# Editing an antibody Fv against ribosomal silencing factor RsfS

A tryptophan on a beta strand is the most distinctive residue of this site on ribosomal silencing factor RsfS, from unclassified Candidatus Melainabacteria. It belongs to a largely hydrophobic sheet surface, bordered by acidic residues and a loop carrying a valine and an isoleucine. All structures and binding effects here were computed, and none was measured.

Target sequence, possibly one domain of the protein: MGLNDLDFAFIAANAANEKKGENILLLDVSKLTVISDYFLIVTAKSIPQIEAISKHIEETLLKLNYKMISKEGFVGSNWIVLDFGNLIVHIMSEKERNYYKLERFWSNGIIIDKKKWEKAS

Starting Fv: VH: EVQLQESGPGLVQPSQSLSITCTVSGFSLTSNSIHWVRQSPGKGLEWLGVIGSKGRTAYNAAFISRLSISKDNSKSQVFFKMNSLQTNDTAIYFCVRLQYLGYNKAYWGQGTLVTVSA VL: DVLMTQTPLSLPVSLGDQASISCRSSQTVEDFFGDNTLEWYLQKPGQSPKLLIYKASNRASGVPDRFSGSGSGTDFTLKISRVEAADLGVYYCFQRQLDRYTFGGGTKLEIK

The predicted pose of the binder on its target:
């Protein structure tokens, strides 16, 4: 397949949406750091939902040979991070995602509009 | 298994250029960044620069005028070049894989000693 | 660039003492999520630096609980509650905010 990292970021965002992830935010950080290109931030209502979203994103991307480098956070964690290199996915509870952190996001990254990544239903 | 190995000249004369090759295995340069750090007597550790997965670079401001980092993804090699060496550039030079997250593992090469002497 | 100032530069101790090392940054060192990107490393002679503490206060795997990190904003502290011989060496703080990576100047922990 001729998919690039932005395509995989879109696929990951839709996978999160399929598992009812909330406040899904996709950021282009390529002008802020040389370490990665895209951050995907997902809020979940419960620990089981965090696990379900995490599993679904990982499995969906694995089917397309987009390999995960590392994963942080354990079963029962309020915050899981999936590191795919050029795409970093954060899945966190509402309590872990606070206004102060979101405000810093807005000032530091370029938001990719939901209309650009969301599949038509 | 993640491994990084530096290969450099050992001895360099003042005013010459330094070239070091970092060869990596156990991970891909297309999805990882590589940092360069040196350790000199009396100055300790200094971060020099980084090359990202897409080839973008960032350098310590003190070195930006004479430092160039590049890579060859197909050979799993990162190239460090520093011009106009002086005796105070004598140091152990490391290539380092730092993962994105601050609570990640850092993987350091063994380092290569470079002595700058007439 | 972010300046990292470590104090003291040399810290002589007796075995069993408590040790405290300070690191001050010229600006906040938070990542996109507001987490402090402050790390502490220990380097023993002839070895590569080893990570002790990440995100200011979290111990890396295998690090004894006598090591503790604290602080936020621009002021950070590493404490060793009971110094052992294995703890001797040079300690570095390190920040990694947005490609502005900086080590502190180091603190040598040595026997009185």
């Amino acid at each position: 397949m001729g998919l690039n990292d932005l395509d995989f970021a879109f696929i990951a965002a839709n996978a999160a949406n399929e598992k009812k992830g909330e406040n899904i935010l996709l950021l282009d950080v390529s002008k802020l750091t040389v370490i990665s290109d895209y951050f995907l931030i997902v809020t979940a209502k419960s620990i089981p939902q965090i696990e379900a979203i995490s599993k679904h994103i990982e499995e969906t991307l694995l089917k397309l040979n987009y390999k995960m480098i590392s994963k942080e956070g354990f079963v029962g964690s309020n915050w899981i991070v999936l590191d795919f290199g050029n795409l970093i996915v954060h899945i966190m509870s509402e309590k872990e995602r606070n206004y102060y952190k979101l405000e810093r996001f807005w000032s530091n990254g370029i938001i990719i509009d939901k209309k650009k990544w969301e599949k038509a239903s | 298994e993640v491994q990084l190995q530096e290969s450099g000249p050992g001895l360099v004369q003042p005013s010459q250029s330094l070239s070091i090759t970092c060869t990596v295995s156990g991970f891909s340069l297309t999805s990882n960044s590589i940092h360069w750090v040196r350790q000199s007597p009396g100055k300790g550790l200094e971060w020099l620069g980084v090359i990202g997965s897409k080839g973008r670079t960032a350098y310590n401001a003190a070195f930006i005028s004479r430092l160039s980092i590049s890579k060859d993804n197909s050979k799993s090699q990162v190239f460090f070049k520093m011009n106009s060496l002086q005796t105070n550039d004598t140091a152990i030079y490391f290539c380092v894989r730092l993962q994105y997250l601050g609570y990640n593992k850092a993987y350091w090469g063994q380092g290569t000693l470079v002595t700058v002497s007439a | 660039d972010v300046l990292m100032t470590q104090t003291p530069l040399s810290l002589p101790v007796s075995l069993g003492d408590q040790a405290s090392i300070s690191c001050r940054s010229s600006q906040t060192v938070e990542d996109f999520f507001g987490d402090n990107t402050l790390e502490w490393y220990l380097q023993k002679p002839g070895q590569s630096p080893k990570l002790l503490i990440y995100k200011a206060s979290n111990r890396a795997s295998g690090v004894p609980d006598r090591f503790s990190g604290s602080g936020s904003g621009t002021d950070f502290t590493l404490k060793i509650s009971r110094v052992e011989a294995a703890d001797l060496g040079v300690y570095y703080c390190f920040q990694r905010q947005l490609d502005r990576y900086t080590f502190g100047g180091g603190t040598k922990l040595e026997i009185k």

Numbering runs sequentially along each chain and follows no antibody scheme. Residues marked heavy or light belong to the binder. Each variant was built on the reference, the best design up to that point, and compared with it.

## Light L98V/Y101L

Light L98V/Y101L gave a large predicted loss and was dropped. In CDR-L3, light Leu98 had only brushed target Leu32, and light Tyr101 had only brushed target Ile35. The new valine lay loosely against target Leu32, Thr33 and Ile35, while the new leucine made no consistent contact.

Nearby, light Asp99 lost its hydrogen bond to target Thr33 and came to rest against Ile35. The smaller side chains may have changed how the CDR was supported, but the contacts did not separate the two edits or fully explain the loss.

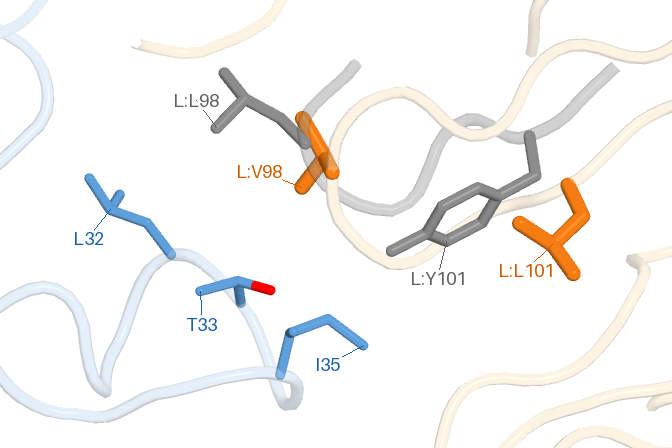
Light L98V/Y101L beside target Leu32, Thr33 and Ile35, with old side chains gray, new ones orange and target residues blue. Throughout, dashed lines are the polar contacts of just the one model drawn; a bond that most other predictions lack is treated as absent in the text.

## Heavy S33P

Heavy S33P was predicted to be beneficial and became the reference. The serine in CDR-H1 had scarcely reached target Ile35, whereas proline settled against it. A nonpolar ring is a more natural partner for isoleucine than a hydroxyl, and proline also restricts the backbone. Either effect could have contributed to the gain, which came even though light Phe33 lost contact with target Phe39.

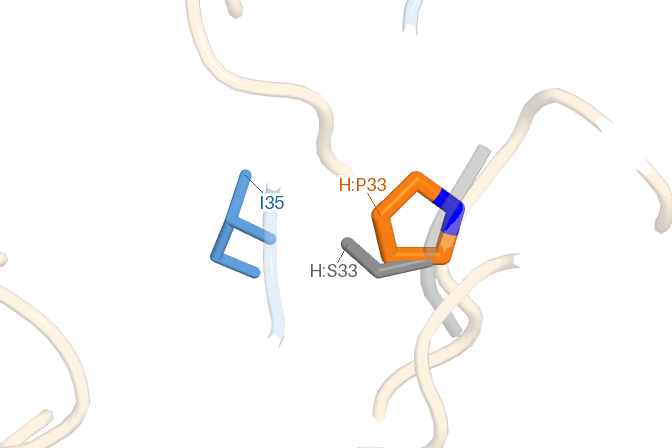
Heavy S33P next to target Ile35.

## Heavy L101V

Predicted affinity was higher with heavy L101V, so it was carried forward. Leucine in CDR-H3 had rested against target Lys71, Glu72, Val81 and Asp83. Valine kept those contacts and added a backbone hydrogen bond to target Ser70.

Target Glu72 also gained a hydrogen bond from the heavy Gly102 backbone and a salt bridge with heavy Lys105, although heavy Tyr100 lost its hydrogen bond and packing with target His90. The shorter side chain plausibly let the loop's backbone approach the target strand more closely.

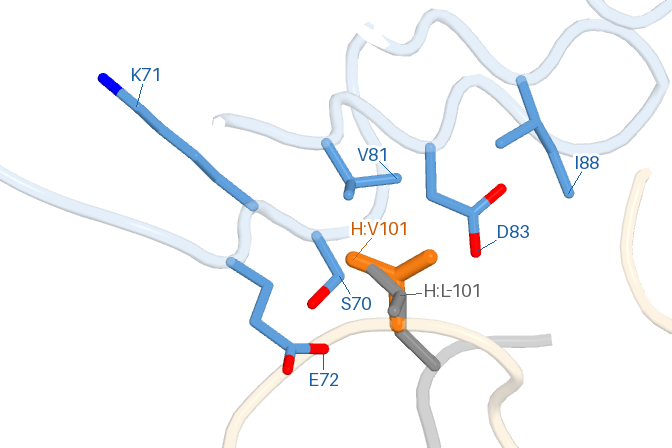
Heavy L101V among target Ser70, Lys71, Glu72, Val81, Asp83 and Ile88.

## Light K55D

Light K55D was expected to hurt badly and was not kept. The CDR-L2 lysine had formed a salt bridge with target Glu72, and aspartate put a negative charge beside that same carboxylate. The links from heavy Gly102 and Lys105 to Glu72 disappeared too, as did a hydrogen bond from heavy Arg56 to the target Ser36 backbone. Turning attraction into repulsion was the likely cause.

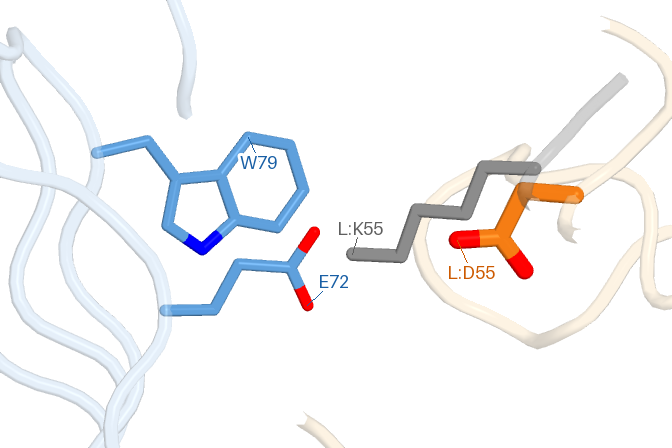
Light K55D near target Glu72 and Trp79.

## Heavy R56L

By the model, heavy R56L was much less likely to bind, and the reference stayed. This CDR-H2 arginine had hydrogen bonded to the backbone of target Ser30, Thr33 and Ser36, lain against Ser30 and Val34, and formed a salt bridge with Asp37. Leucine retained only the Val34 contact.

Heavy Ala58 also left target Val34, and a new salt bridge between light Glu30 and target Arg104 did not compensate. The loop seemed to need the guanidinium group, which can serve several carbonyls and a carboxylate at once.

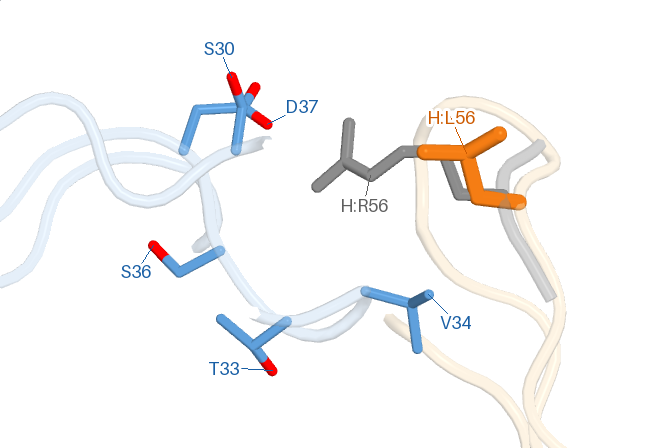
Heavy R56L against target Ser30, Thr33, Val34, Ser36 and Asp37.

## Light F33L/D99E

Light F33L/D99E was predicted to be strongly deleterious and was discarded. Light Phe33, in CDR-L1, had sat among target Phe39, Ile41, His90, Met92 and Leu102, and leucine lost Phe39 and Met92 from that set. Light Asp99, in CDR-L3, had hydrogen bonded to target Thr33 and the Val34 backbone. Glutamate still touched Thr33 but made neither bond, perhaps because the extra methylene misplaced its carboxylate.

Heavy Arg56, Ala58 and Gly102 also lost contacts. This variant alone could not show which edit was responsible.

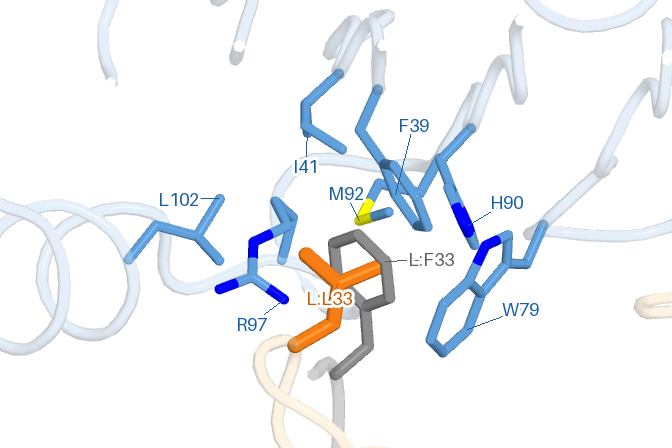
Light F33L with target Phe39, Ile41, Trp79, His90, Met92 and Leu102.

## Heavy R56L/T57W

Heavy R56L/T57W produced a large predicted loss and was set aside. Leucine again gave up the arginine's backbone hydrogen bonds and its salt bridge to target Asp37. Next door in CDR-H2, tryptophan only grazed target Val34, as threonine had, so its bulk added no real packing. Since R56L had been very costly alone, the missing arginine was probably explanation enough.

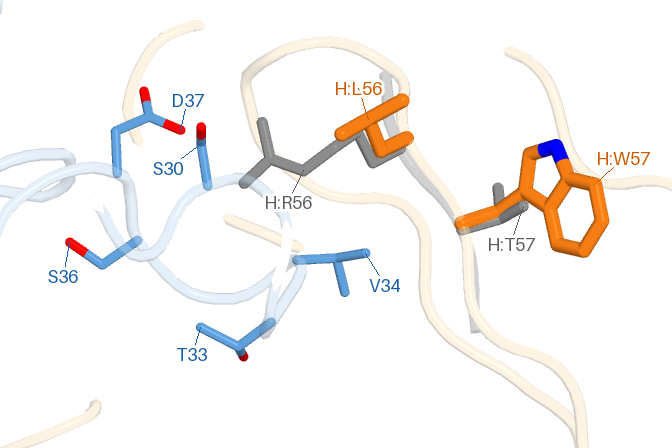
Heavy R56L/T57W beside target Ser30, Thr33, Val34, Ser36 and Asp37.

## Heavy S53G/light D35R

Heavy S53G/light D35R was expected to help, and both edits entered the reference. At heavy position 53 in CDR-H2, serine and glycine alike were only marginally in touch with target Val34 and Asn86. In CDR-L1, light Arg35 kept the aspartate's contact with target Trp79 and added a salt bridge to Glu72.

Heavy Gly102 and Lys105 released target Glu72, and heavy Val101 left Asp83. Meanwhile heavy Tyr100 gained packing with target Val81, and light Asp99 with Val34. A positive charge near Glu72 offered a reasonable explanation, but neither edit was tested alone, and glycine's backbone freedom may also have mattered.

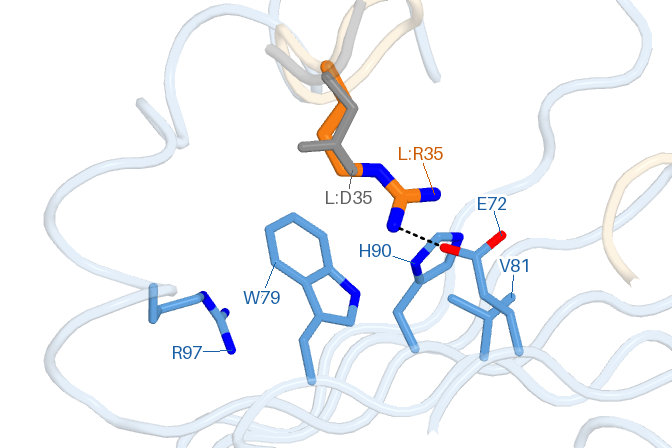
Light D35R with target Glu72, Trp79, Val81, His90 and Arg97.

## Heavy G52I

Predicted affinity was far lower with heavy G52I, which was rejected. The CDR-H2 glycine had hardly met target Val34, and isoleucine made proper contact with it. However, heavy Pro33 came away from target Ile35, and heavy Lys54 lost its salt bridges to target Asp5 and Asp37. The branched side chain probably acted as a wedge, gaining local packing while displacing its neighbors.

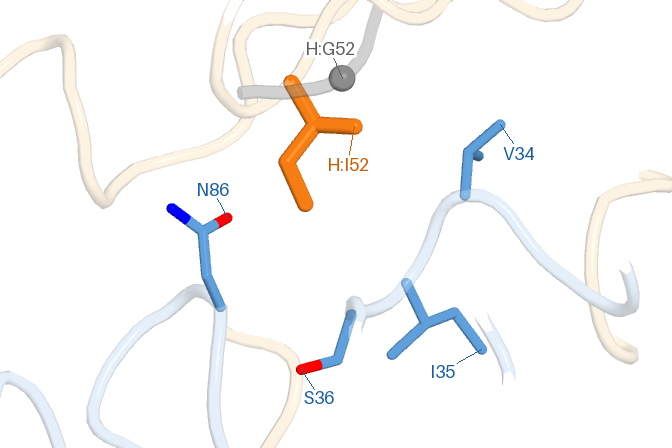
Heavy G52I near target Val34, Ile35, Ser36 and Asn86.

## Heavy G102S/light F32H

Heavy G102S/light F32H was predicted to be neutral, leaving the reference unchanged. Heavy Gly102 in CDR-H3 had skimmed target Ser70, Lys71 and Glu72, while serine had no lasting contact. Light Phe32 in CDR-L1 had lain against target Leu32, Phe39 and Phe105, and the more polar histidine kept only Phe105.

Heavy Val101 also lost its hydrogen bond to target Ser70 and its contact with Lys71, while light Leu98 gained contact with target Thr33. The contacts did not explain why these losses cost so little.

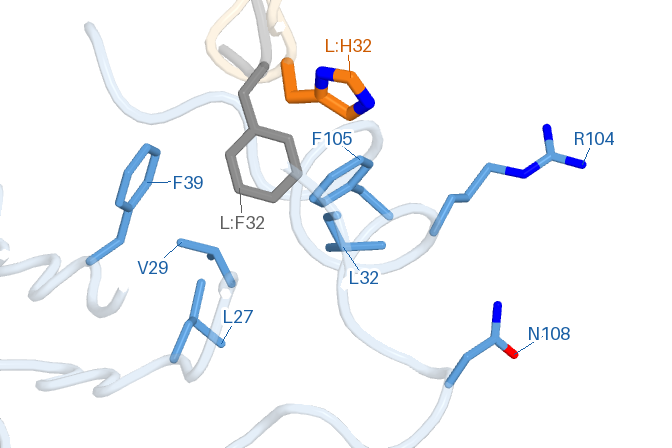
Light F32H among target Val29, Leu32, Phe39, Arg104, Phe105 and Asn108.

## Heavy S31T/light F33L

Heavy S31T/light F33L left predicted affinity about the same and was not adopted. In CDR-H1, threonine stayed at the fringe of target Ile69, Phe84, Gly85 and Asn86, like the serine before it. Light Leu33 kept the phenylalanine's contacts with target Phe39, Ile41, Trp79 and His90, and exchanged Phe105 for Leu102.

This hydrophobic patch apparently accepted an aliphatic side chain. That shifted suspicion for the earlier light F33L/D99E loss toward D99E, although the reference had changed in between.

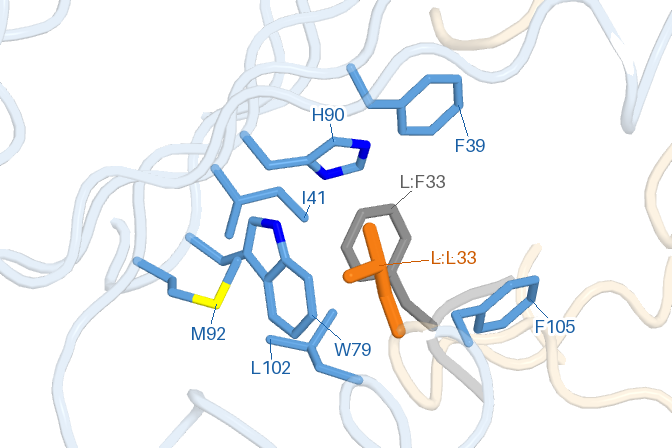
Light F33L with target Phe39, Ile41, Trp79, His90, Leu102 and Phe105.

## Heavy Y100F

The model found heavy Y100F about as likely to bind as the reference, which was retained. The CDR-H3 tyrosine had contacted target Ile35, Phe39, Val81, Ile88 and His90. Phenylalanine kept Ile35, Phe39 and Ile88, and light Arg35 gained a contact with the target's own Tyr100. The hydroxyl had made no hydrogen bond to the target in this reference, which may be why it was dispensable.

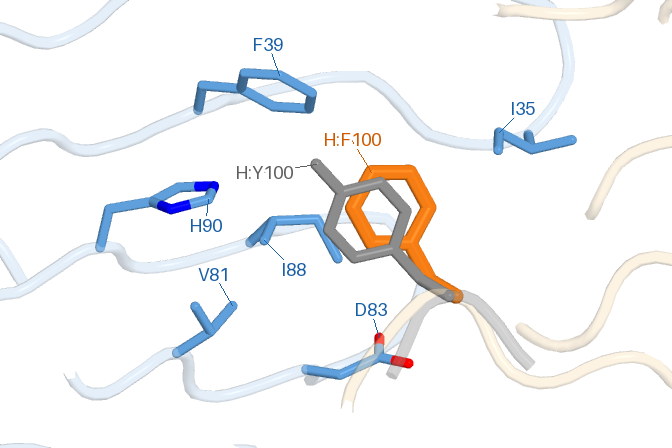
Heavy Y100F beside target Ile35, Phe39, Val81, Asp83, Ile88 and His90.

## Heavy T30H/light F33L

Heavy T30H/light F33L brought neither a predicted gain nor a loss, and was not carried forward. Heavy position 30 in CDR-H1 bonded to target Asn86 through its backbone, so histidine could preserve the interaction. Light Leu33 again held target Phe39, Ile41, Trp79 and His90 while losing Phe105, and light Arg35 picked up His90. This supported the view that light position 33 did not require an aromatic ring.

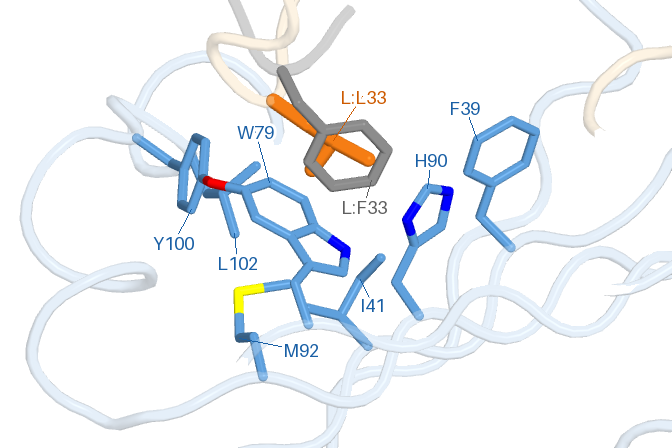
Light F33L near target Phe39, Ile41, Trp79, His90, Met92 and Leu102.

## Heavy G52V

Heavy G52V was expected to hurt severely, so glycine stayed. Valine made the firm contact with target Val34 that glycine had lacked, but heavy Val50 lost its own. Heavy Pro33 again left target Ile35, and heavy Thr30 lost its hydrogen bond to target Asn86. Together with heavy G52I, this suggested there was no room for a branched side chain here.

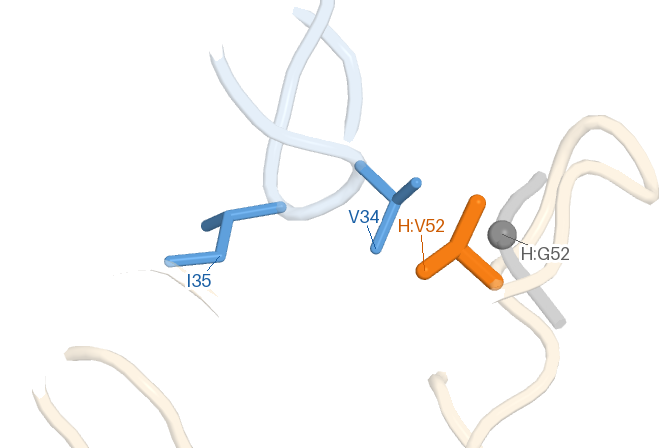
Heavy G52V next to target Val34 and Ile35.

## Heavy Y100A/light D99Q

Predicted binding was essentially unchanged by heavy Y100A/light D99Q, and the reference stood. Alanine gave up the tyrosine's broad packing and only grazed target Ile35 and Asp83. Heavy Val101 gained contacts with target Asp83 and Ile88, perhaps partly making up for it.

Light Gln99 lost the aspartate's hydrogen bond to target Thr33 and its packing with Val34, but kept the Val34 backbone bond and added one to the Leu32 backbone. Unlike glutamate, glutamine can donate hydrogen bonds as well as accept them, which may have suited this loop. The two edits could also have offset each other.

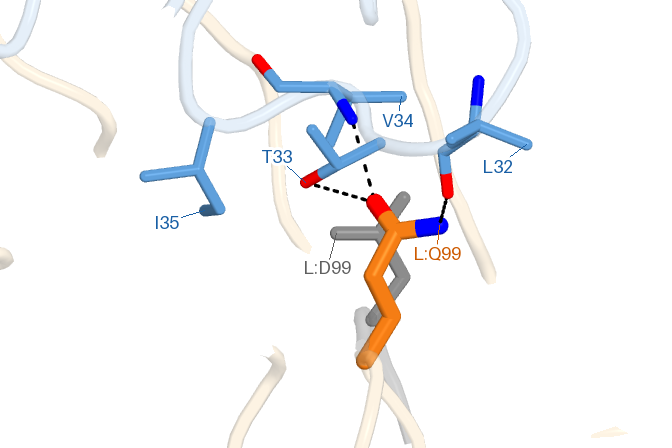
Light D99Q against target Leu32, Thr33, Val34 and Ile35.

## Heavy Y100D/light F33W

Heavy Y100D/light F33W was predicted to be deleterious and was not kept. Of the tyrosine's partners, heavy Asp100 retained only target Ile35. Light Trp33 kept target Phe39, Ile41, Trp79 and His90, exchanged Phe105 for Trp106, and added a hydrogen bond to His90. Heavy Val101 moved off target Ser70 and Lys71 toward Asp83 and Ile88.

Since alanine had been tolerated at heavy position 100, a carboxylate on a hydrophobic surface was a likelier problem than lost bulk. The larger tryptophan could not be ruled out, however.

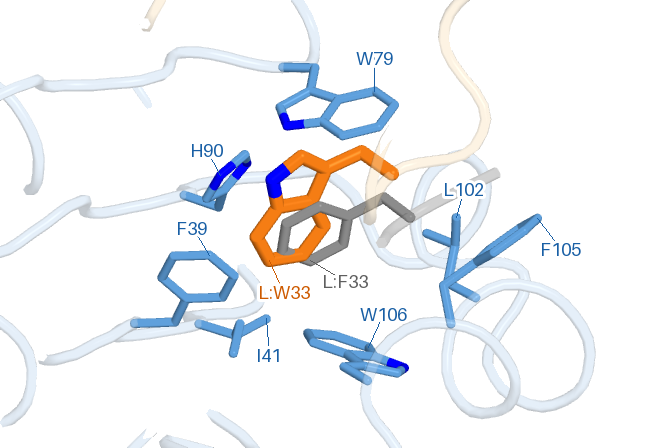
Light F33W among target Phe39, Ile41, Trp79, His90, Phe105 and Trp106.

## The final design and what this target wants

The best design combined heavy S33P/S53G/L101V with light D35R. It showed a large predicted gain over the start, and its interface was modelled with confidence.

Final Fv: VH: EVQLQESGPGLVQPSQSLSITCTVSGFSLTSNPIHWVRQSPGKGLEWLGVIGGKGRTAYNAAFISRLSISKDNSKSQVFFKMNSLQTNDTAIYFCVRLQYVGYNKAYWGQGTLVTVSA VL: DVLMTQTPLSLPVSLGDQASISCRSSQTVEDFFGRNTLEWYLQKPGQSPKLLIYKASNRASGVPDRFSGSGSGTDFTLKISRVEAADLGVYYCFQRQLDRYTFGGGTKLEIK

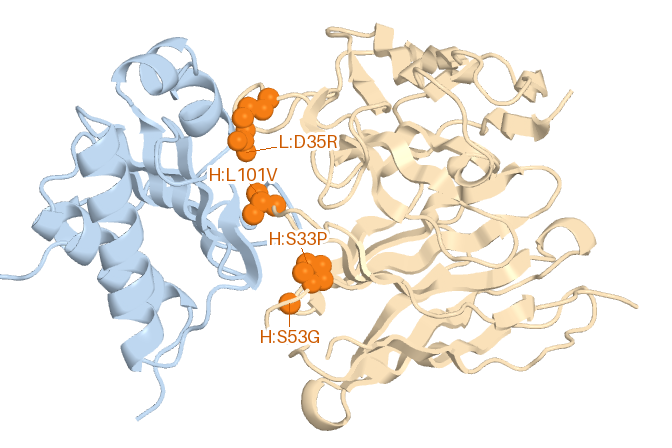
The final complex, with the target pale blue, the binder pale orange and side chains that differ from the start as orange spheres.

Along the target loop from Ser30 to Asp37, the predictions favored a close fit with polar anchors. Heavy Arg56 supplied backbone hydrogen bonds and a salt bridge, supported by heavy Lys54 at target Asp5 and Asp37. Heavy Pro33 offered a compact nonpolar partner for target Ile35, and glycine at heavy position 52 left room for Val34. Light position 99 appeared to need a side chain that could hydrogen bond to the loop backbone, as aspartate and glutamine did.

Around target Glu72, the predictions favored positive charge, from light Lys55 and probably light Arg35, with a short hydrophobic valine at heavy position 101. The sheet surface around target Phe39, Ile41, Trp79 and Ile88 was more forgiving. Phenylalanine or leucine served at light position 33, and tyrosine, phenylalanine or, in one paired variant, alanine at heavy position 100.

The clearest things to avoid, by the model, were an acid facing target Glu72, a branched residue at heavy position 52 and leucine in place of heavy Arg56. Paired edits also cast doubt on light Glu99, heavy Asp100 and smaller side chains at light positions 98 and 101.